User: The target is ribonuclease P protein component 4 from Caldisphaera. Where does this nanobody sit on it?

Target: MKRNKLKKRSKEAKLEDLVIERIEILSNISRIETIHGNYDYSRKLNELIFRLSLKNKVKIPVNIKRSICKNCHVTLIPGVTSTIRVKSQGKFHYLTIKCKECGYIKRIPFHKDNKRY

Starting nanobody: EVQLVESGGGLVQPGGSLRLSCAASGFTFSYQAMGWFRQAPGQEREFVAAIAGGGDNTDYSDSAEGRFTISRDNAKNTVYLQMNSLKPEDTGVYFCARLHFGSGRWEAYVWGQGTQVTVSS

Predicted structure:
């Protein structure tokens, strides 16, 4: 019983690692295709990343998740498919990331001393 | 095949209102920013309004701000332009367009055939 639980957890960790590796490969290809202007293919690759995450119940790494437009699923590359501006509203600062393809705007708040974690 | 079909144009008196519609097909509508341009006789097409693919952001020309409202219904693949307080200078052919944002402005790359709006007393 005890060995079977440890073996099962090791199997689940190994499967999760394989899924994450596949997601990272797809994200890298999607980035390359975006740099080459192949936006529809970039979108299809990112949509596959979402399907793999949902089907296998594996979280997409945050750096990859943030690089995908939530609306049109194109890979966001500053200067190519996105623009980034820093805005201040009172004592709060945030990044405004605009997808140049569909116009979606994402705001990421930051406080210099609070967002390390 | 990509199609954009405008409707709702017509003749209206100054101060009147019109609602333009643009039915879209042949692409994933919610992935695309959409907008309206207009063209008076002898003039270049000029930007009127834009709406982001999800409908969460809009942008207007100076002449449209405050009088026109762009909206979209992604379930019906349709973009609208509600035009209020119309003036003779609003007269022209109004084109629906697929847009992307580049060089600090909305740029059109697919056009509809246009619908005529005439504001005359």
């Amino acid at each position: 019983m005890k060995r079977n639980k440890l073996k099962k957890r090791s199997k689940e960790a190994k499967l999760e690692d394989l899924v994450i590796e596949r997601i990272e490969i797809l994200s890298n290809i999607s980035r390359i295709e975006t740099i080459h202007g192949n936006y529809d293919y970039s979108r299809k690759l990112n949509e596959l990343i979402f399907r793999l995450s949902l089907k296998n119940k594996v979280k997409i790494p945050v750096n990859i998740k943030r690089s995908i437009c939530k609306n049109c699923h194109v890979t966001l590359i500053p200067g190519v498919t996105s623009t980034i501006r820093v805005k201040s509203q009172g004592k709060f600062h945030y990044l405004t990331i605009k997808c140049k393809e569909c116009g979606y705007i994402k705001r990421i708040p930051f406080h210099k001393d609070n967002k390390r974690y | 095949e990509v199609q954009l079909v405008e409707s709702g144009g017509g003749l209206v008196q100054p101060g009147g209102s019109l609602r333009l519609s643009c039915a879209a097909s042949g692409f994933t509508f919610s992935y695309q920013a959409m907008g309206w341009f207009r063209q008076a006789p002898g003039q270049e097409r000029e930007f009127v309004a834009a709406i982001a693919g999800g409908g969460d952001n809009t942008d207007y020309s100076d002449s449209a701000e405050g009088r026109f409202t762009i909206s979209r219904d992604n379930a019906k693949n349709t973009v609208y332009l509600q035009m209020n307080s119309l003036k003779p200078e609003d007269t022209g052919v109004y084109f629906c367009a697929r847009l992307h944002f580049g060089s600090g402005r909305w740029e059109a790359y697919v056009w509809g055939q246009g619908t005529q709006v005439t504001v005359s007393s």

Advisor: The site centres on the target's loop and strand residues from Lys98 to Ile105, alongside loop residues Asn71 to His73 and helical Arg43 and Glu47. All structures and binding outcomes here are computed, not measured. Numbering runs sequentially along each chain, without an antibody scheme. Each design modifies the best so far, the working design, initially your starting nanobody.

User: What do Y31V and G54Y do?

Advisor: Predicted binding is reduced. In CDR1, Tyr31 rests against target Arg43, Asn71 and Cys72 and hydrogen-bonds to Glu47 and His73, while CDR2's Gly54 grazes target Asn71. Valine lacks tyrosine's reach and hydroxyl, a possible cause, but this design cannot be placed reliably.

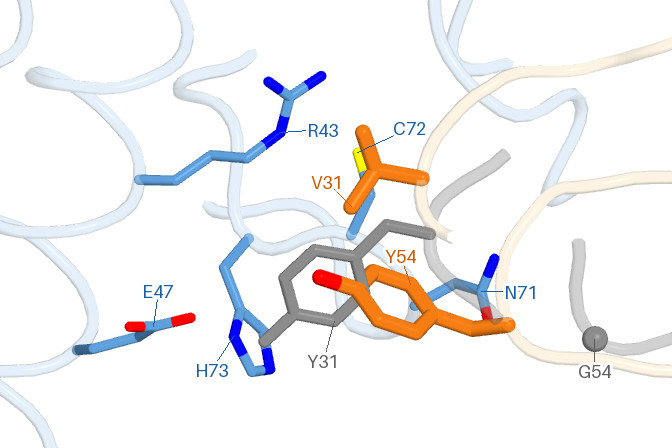
Y31V and G54Y near target Glu47, Asn71 and His73, with old side chains gray, new ones orange and target residues blue. Dashes in these pictures mark polar contacts in a single prediction; some don't hold up in repeat predictions, and the text doesn't count them.

User: And Y31F with G54A?

Advisor: This also reduces predicted binding. Phenylalanine keeps the ring without its hydrogen-bonding hydroxyl, and alanine restricts the backbone more than glycine. With the pose uncertain, either could matter.

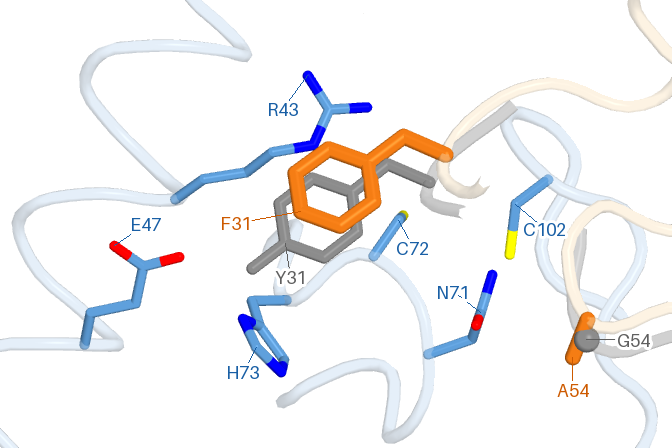
Y31F and G54A near target Glu47, Asn71 and His73.

User: What about N57V and F101Y?

Advisor: Predicted binding is reduced. CDR2's Asn57 hydrogen-bonds to the target's Gly103 backbone, which valine's side chain cannot do. CDR3's Phe101 lies against target Lys98 and Lys100, bonding backbone to backbone with the latter. Where tyrosine would sit is unclear.

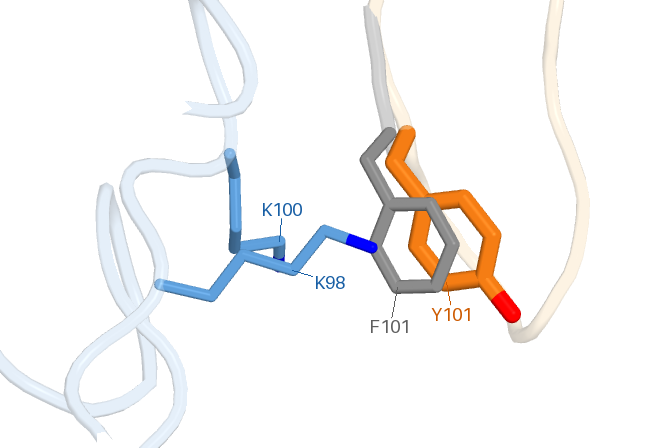
F101Y overlaid on the working design's pose, beside target Lys98 and Lys100.

User: How do Y31L and D56F fare?

Advisor: They reduce predicted binding, and no dependable pose emerges. Leucine cannot supply Tyr31's side-chain hydrogen bonds. CDR2's Asp56 only brushes target Tyr104 and Ile105, so phenylalanine there may remain exposed.

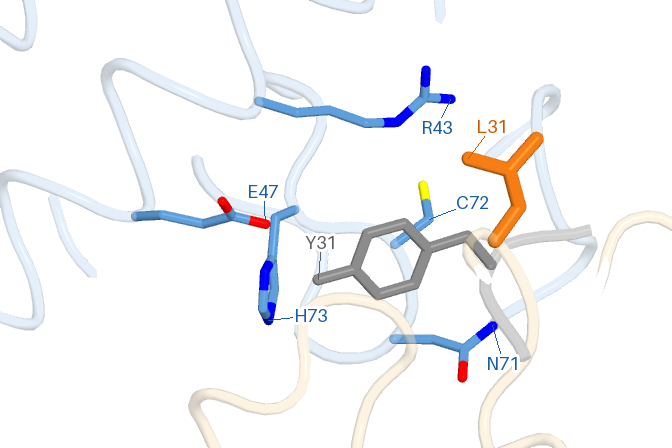
Y31L beside target Arg43, Glu47 and His73.

User: G53Q with D56E?

Advisor: Predicted binding is reduced. CDR2's Gly53 shares a backbone hydrogen bond with target Cys102. Glutamine might crowd that close approach, while glutamate lengthens a peripheral acid, but their placement is unresolved.

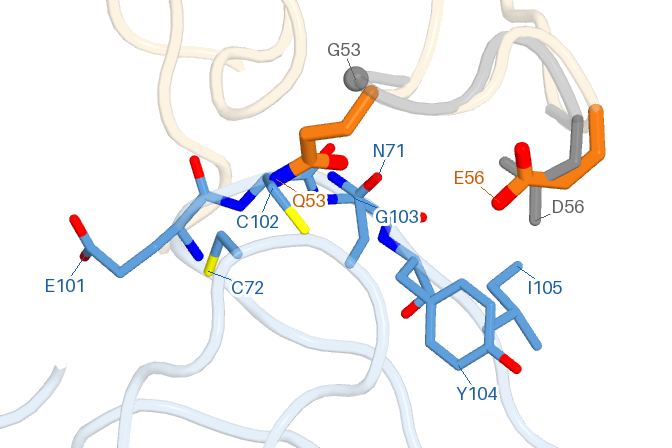
G53Q and D56E overlaid on the working design's pose, near target Cys102 and Tyr104.

User: What happens with A33Y and H100N?

Advisor: The pair reduces predicted binding. CDR1's Ala33 nestles against target Cys102, and CDR3's His100 skims target Lys100 and Glu101. Tyrosine may be too large for alanine's space, though the new contacts are uncertain.

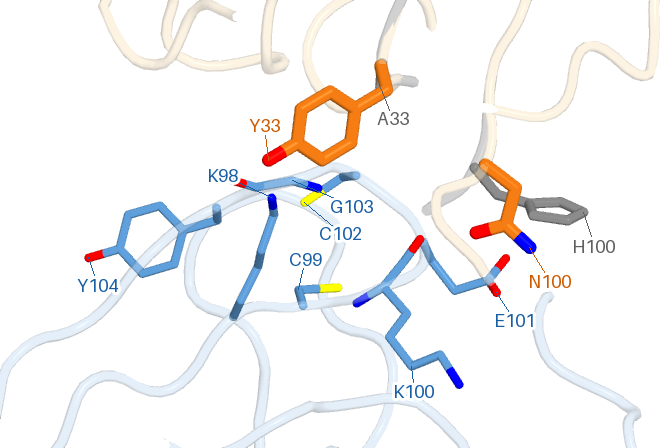
A33Y and H100N overlaid on the working design's pose, near target Glu101 and Cys102.

User: And Q32H with F101W?

Advisor: Predicted binding is greatly improved, making this the working design. Trp101 keeps phenylalanine's backbone bond and its packing against target Lys98 and Lys100. CDR1's His32, like glutamine, lightly touches target Arg43 and Glu101, and now Cys102 too. Such similar contacts do not explain the gain. The broader ring may cover the lysines' hydrocarbon stems better, but neither change is tested alone.

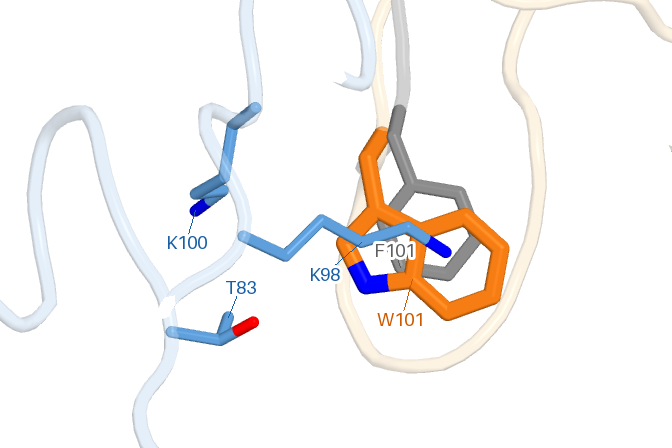
F101W beside target Thr83, Lys98 and Lys100.

User: What do Y31M and H100E give?

Advisor: Sharply reduced predicted binding, with no trustworthy pose. Methionine lacks Tyr31's ring and hydroxyl, and glutamate replacing His100 could repel target Glu101.

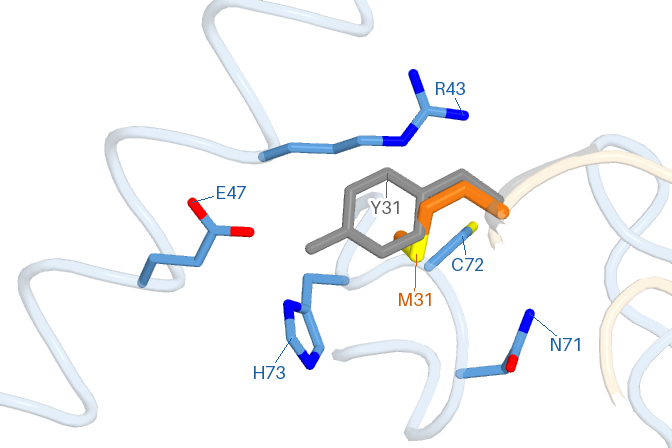
Y31M overlaid on the working design's pose, near target Arg43, Glu47 and His73.

User: How about A33L and G53E?

Advisor: Predicted binding is greatly reduced. Ala33 and Gly53 both meet target Cys102, so larger residues plausibly obstruct the fit, although the resulting arrangement is unclear.

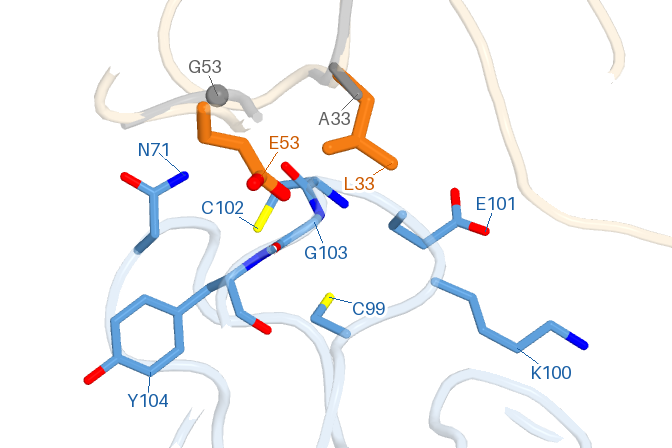
A33L and G53E overlaid on the working design's pose, around target Cys102.

User: A33S and A52Y?

Advisor: These strongly reduce predicted binding. CDR2's Ala52 sits against target Gly103, where tyrosine may not fit, and serine makes the contact with target Cys102 more polar. No reliable structure distinguishes these explanations.

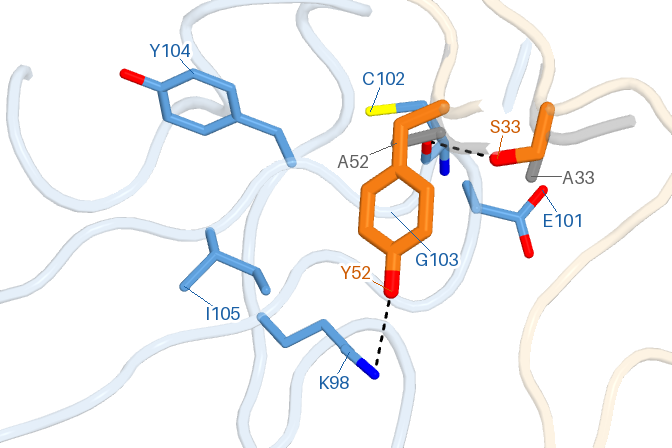
A52Y and A33S near target Cys102 and Gly103.

User: What about H100R and G102N?

Advisor: Predicted binding is improved, and both changes join the working design. Where histidine made only glancing contact, Arg100 forms a salt bridge with target Glu101, hydrogen-bonds to the target's Val80 backbone and lies against target Lys100 despite their like charges. CDR3's Asn102 hydrogen-bonds to that lysine, which glycine hardly reached. Either or both may contribute.

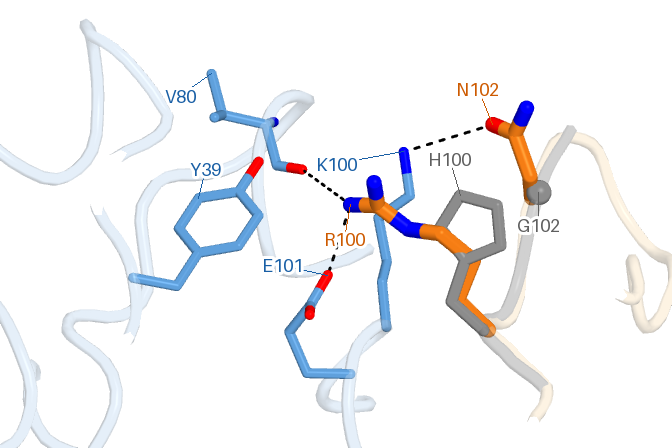
H100R and G102N with target Val80, Lys100 and Glu101.

User: And G54E with N102Y?

Advisor: Predicted binding is greatly reduced. Tyr102 loses asparagine's hydrogen bond to target Lys100. Glu54 gains packing against target Asn71, and binder Ala33 gains a backbone bond with target Glu101. The lost bond, or glycine's lost flexibility, may outweigh these additions.

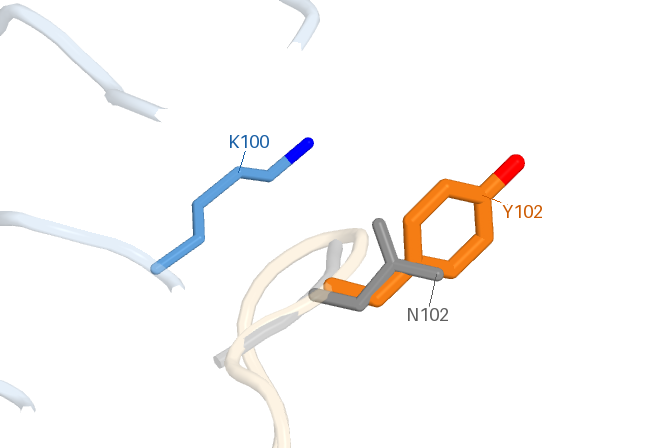
N102Y beside target Lys100.

User: How do R100V and W106S fare?

Advisor: They leave predicted binding much reduced. Valine cannot reproduce Arg100's polar contacts, and serine removes the CDR3 ring that leans on target Lys98. Both losses could matter, but the pose is unsettled.

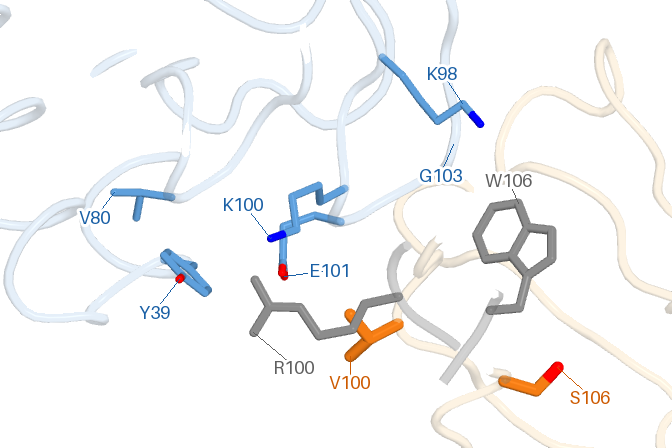
R100V and W106S near target Val80, Lys98 and Glu101.

User: S30I with D56N?

Advisor: Predicted binding is reduced. CDR1's Ile30 retains serine's backbone hydrogen bond to target Asn71, while Asn56 loses aspartate's faint contact with target Tyr104. These contacts offer little explanation.

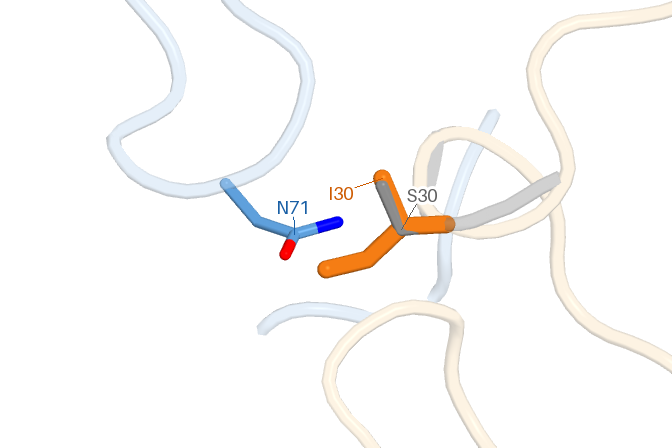
S30I beside target Asn71.

User: What happens with G54R and R100Q?

Advisor: Together they reduce predicted binding. Gln100 still lies against target Lys100, but trades the salt bridge to Glu101 for a hydrogen bond and loses the bond to Val80. Arg54 settles against target Asn71 and Tyr104, and binder Ala33 adds a backbone bond with target Glu101, apparently without compensating.

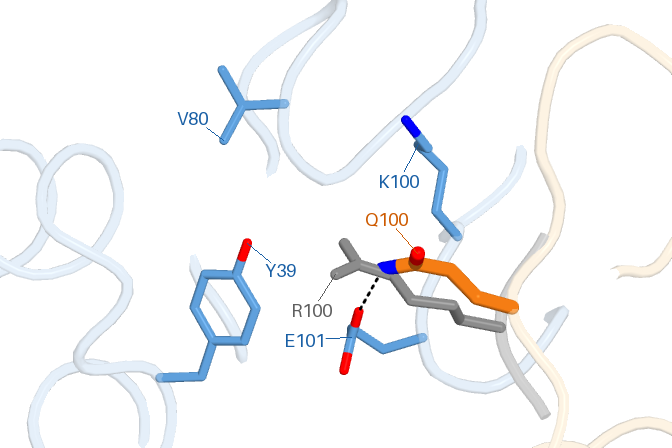
R100Q with target Val80, Lys100 and Glu101.

User: And Y31N with A52Y?

Advisor: Predicted binding is severely reduced. Asparagine is probably too short to replace Tyr31's bonds to target Glu47 and His73, and Tyr52 may crowd target Gly103. Neither can be positioned with confidence.

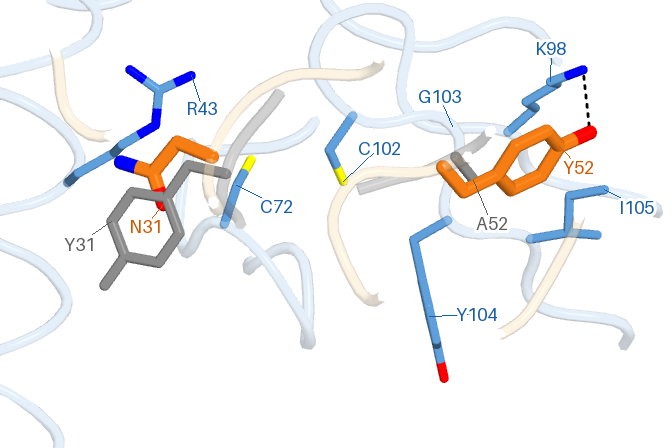
Y31N and A52Y near target Arg43, Cys72 and Gly103.

User: What about N57L and W101F?

Advisor: Here predicted binding is greatly reduced. Leu57 loses the hydrogen bond to target Gly103, making only light contacts. Phe101 keeps its backbone bond and its contact with target Lys98, but no longer packs against Lys100. This fits a preference for tryptophan without isolating it.

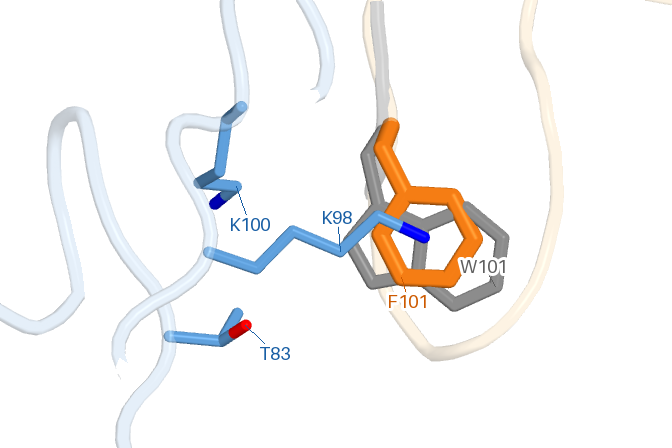
W101F beside target Thr83, Lys98 and Lys100.

User: G53T with R100D?

Advisor: Predicted binding is greatly reduced, and the pose is uncertain. Branched threonine may disturb Gly53's approach to target Cys102, while aspartate puts a negative charge where arginine pairs with target Glu101.

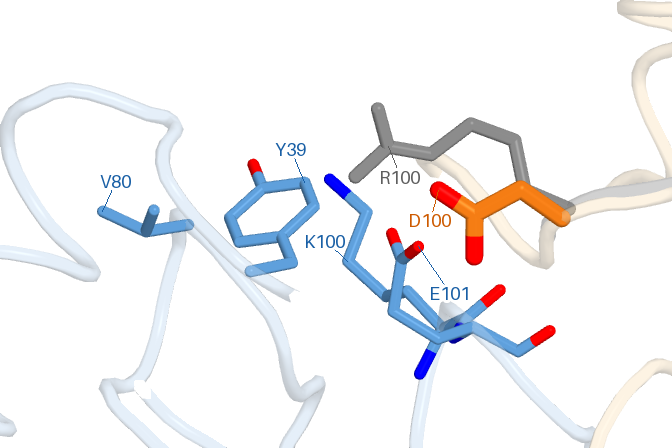
R100D overlaid on the working design's pose, near target Lys100 and Glu101.

User: Which design is best overall?

Advisor: The one carrying Q32H, H100R, F101W and G102N. Its predicted binding is greatly improved over the start, and its interface is modelled with moderate confidence.

Its sequence: EVQLVESGGGLVQPGGSLRLSCAASGFTFSYHAMGWFRQAPGQEREFVAAIAGGGDNTDYSDSAEGRFTISRDNAKNTVYLQMNSLKPEDTGVYFCARLRWNSGRWEAYVWGQGTQVTVSS

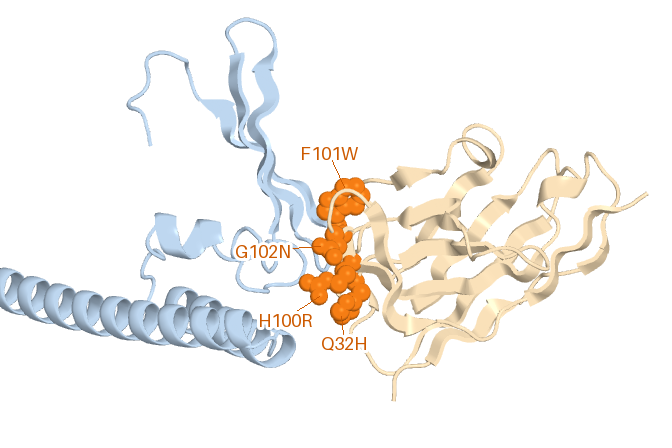
The whole final complex, target pale blue and binder pale orange, with side chains that differ from the start as orange spheres.

User: What does this target want from a binder?

Advisor: In CDR3, the predictions favor Trp101 and Trp106 against the target's lysines, Arg100 reaching target Glu101 and Val80, and Asn102 hydrogen-bonding to target Lys100. Elsewhere they favor Tyr31, with its ring against target Arg43 and Cys72 and its hydrogen bonds to Glu47 and His73. Small Ala33, Ala52 and Gly53 suit the close approach to target Cys102 and Gly103, with polar Asn57 bonding to that backbone.

Designs fare worse in the predictions when they enlarge those small residues, replace Tyr31 or Gly54, or lose Arg100's positive charge, even when new contacts appear. Because the changes all come in pairs, each single-position preference remains an inference.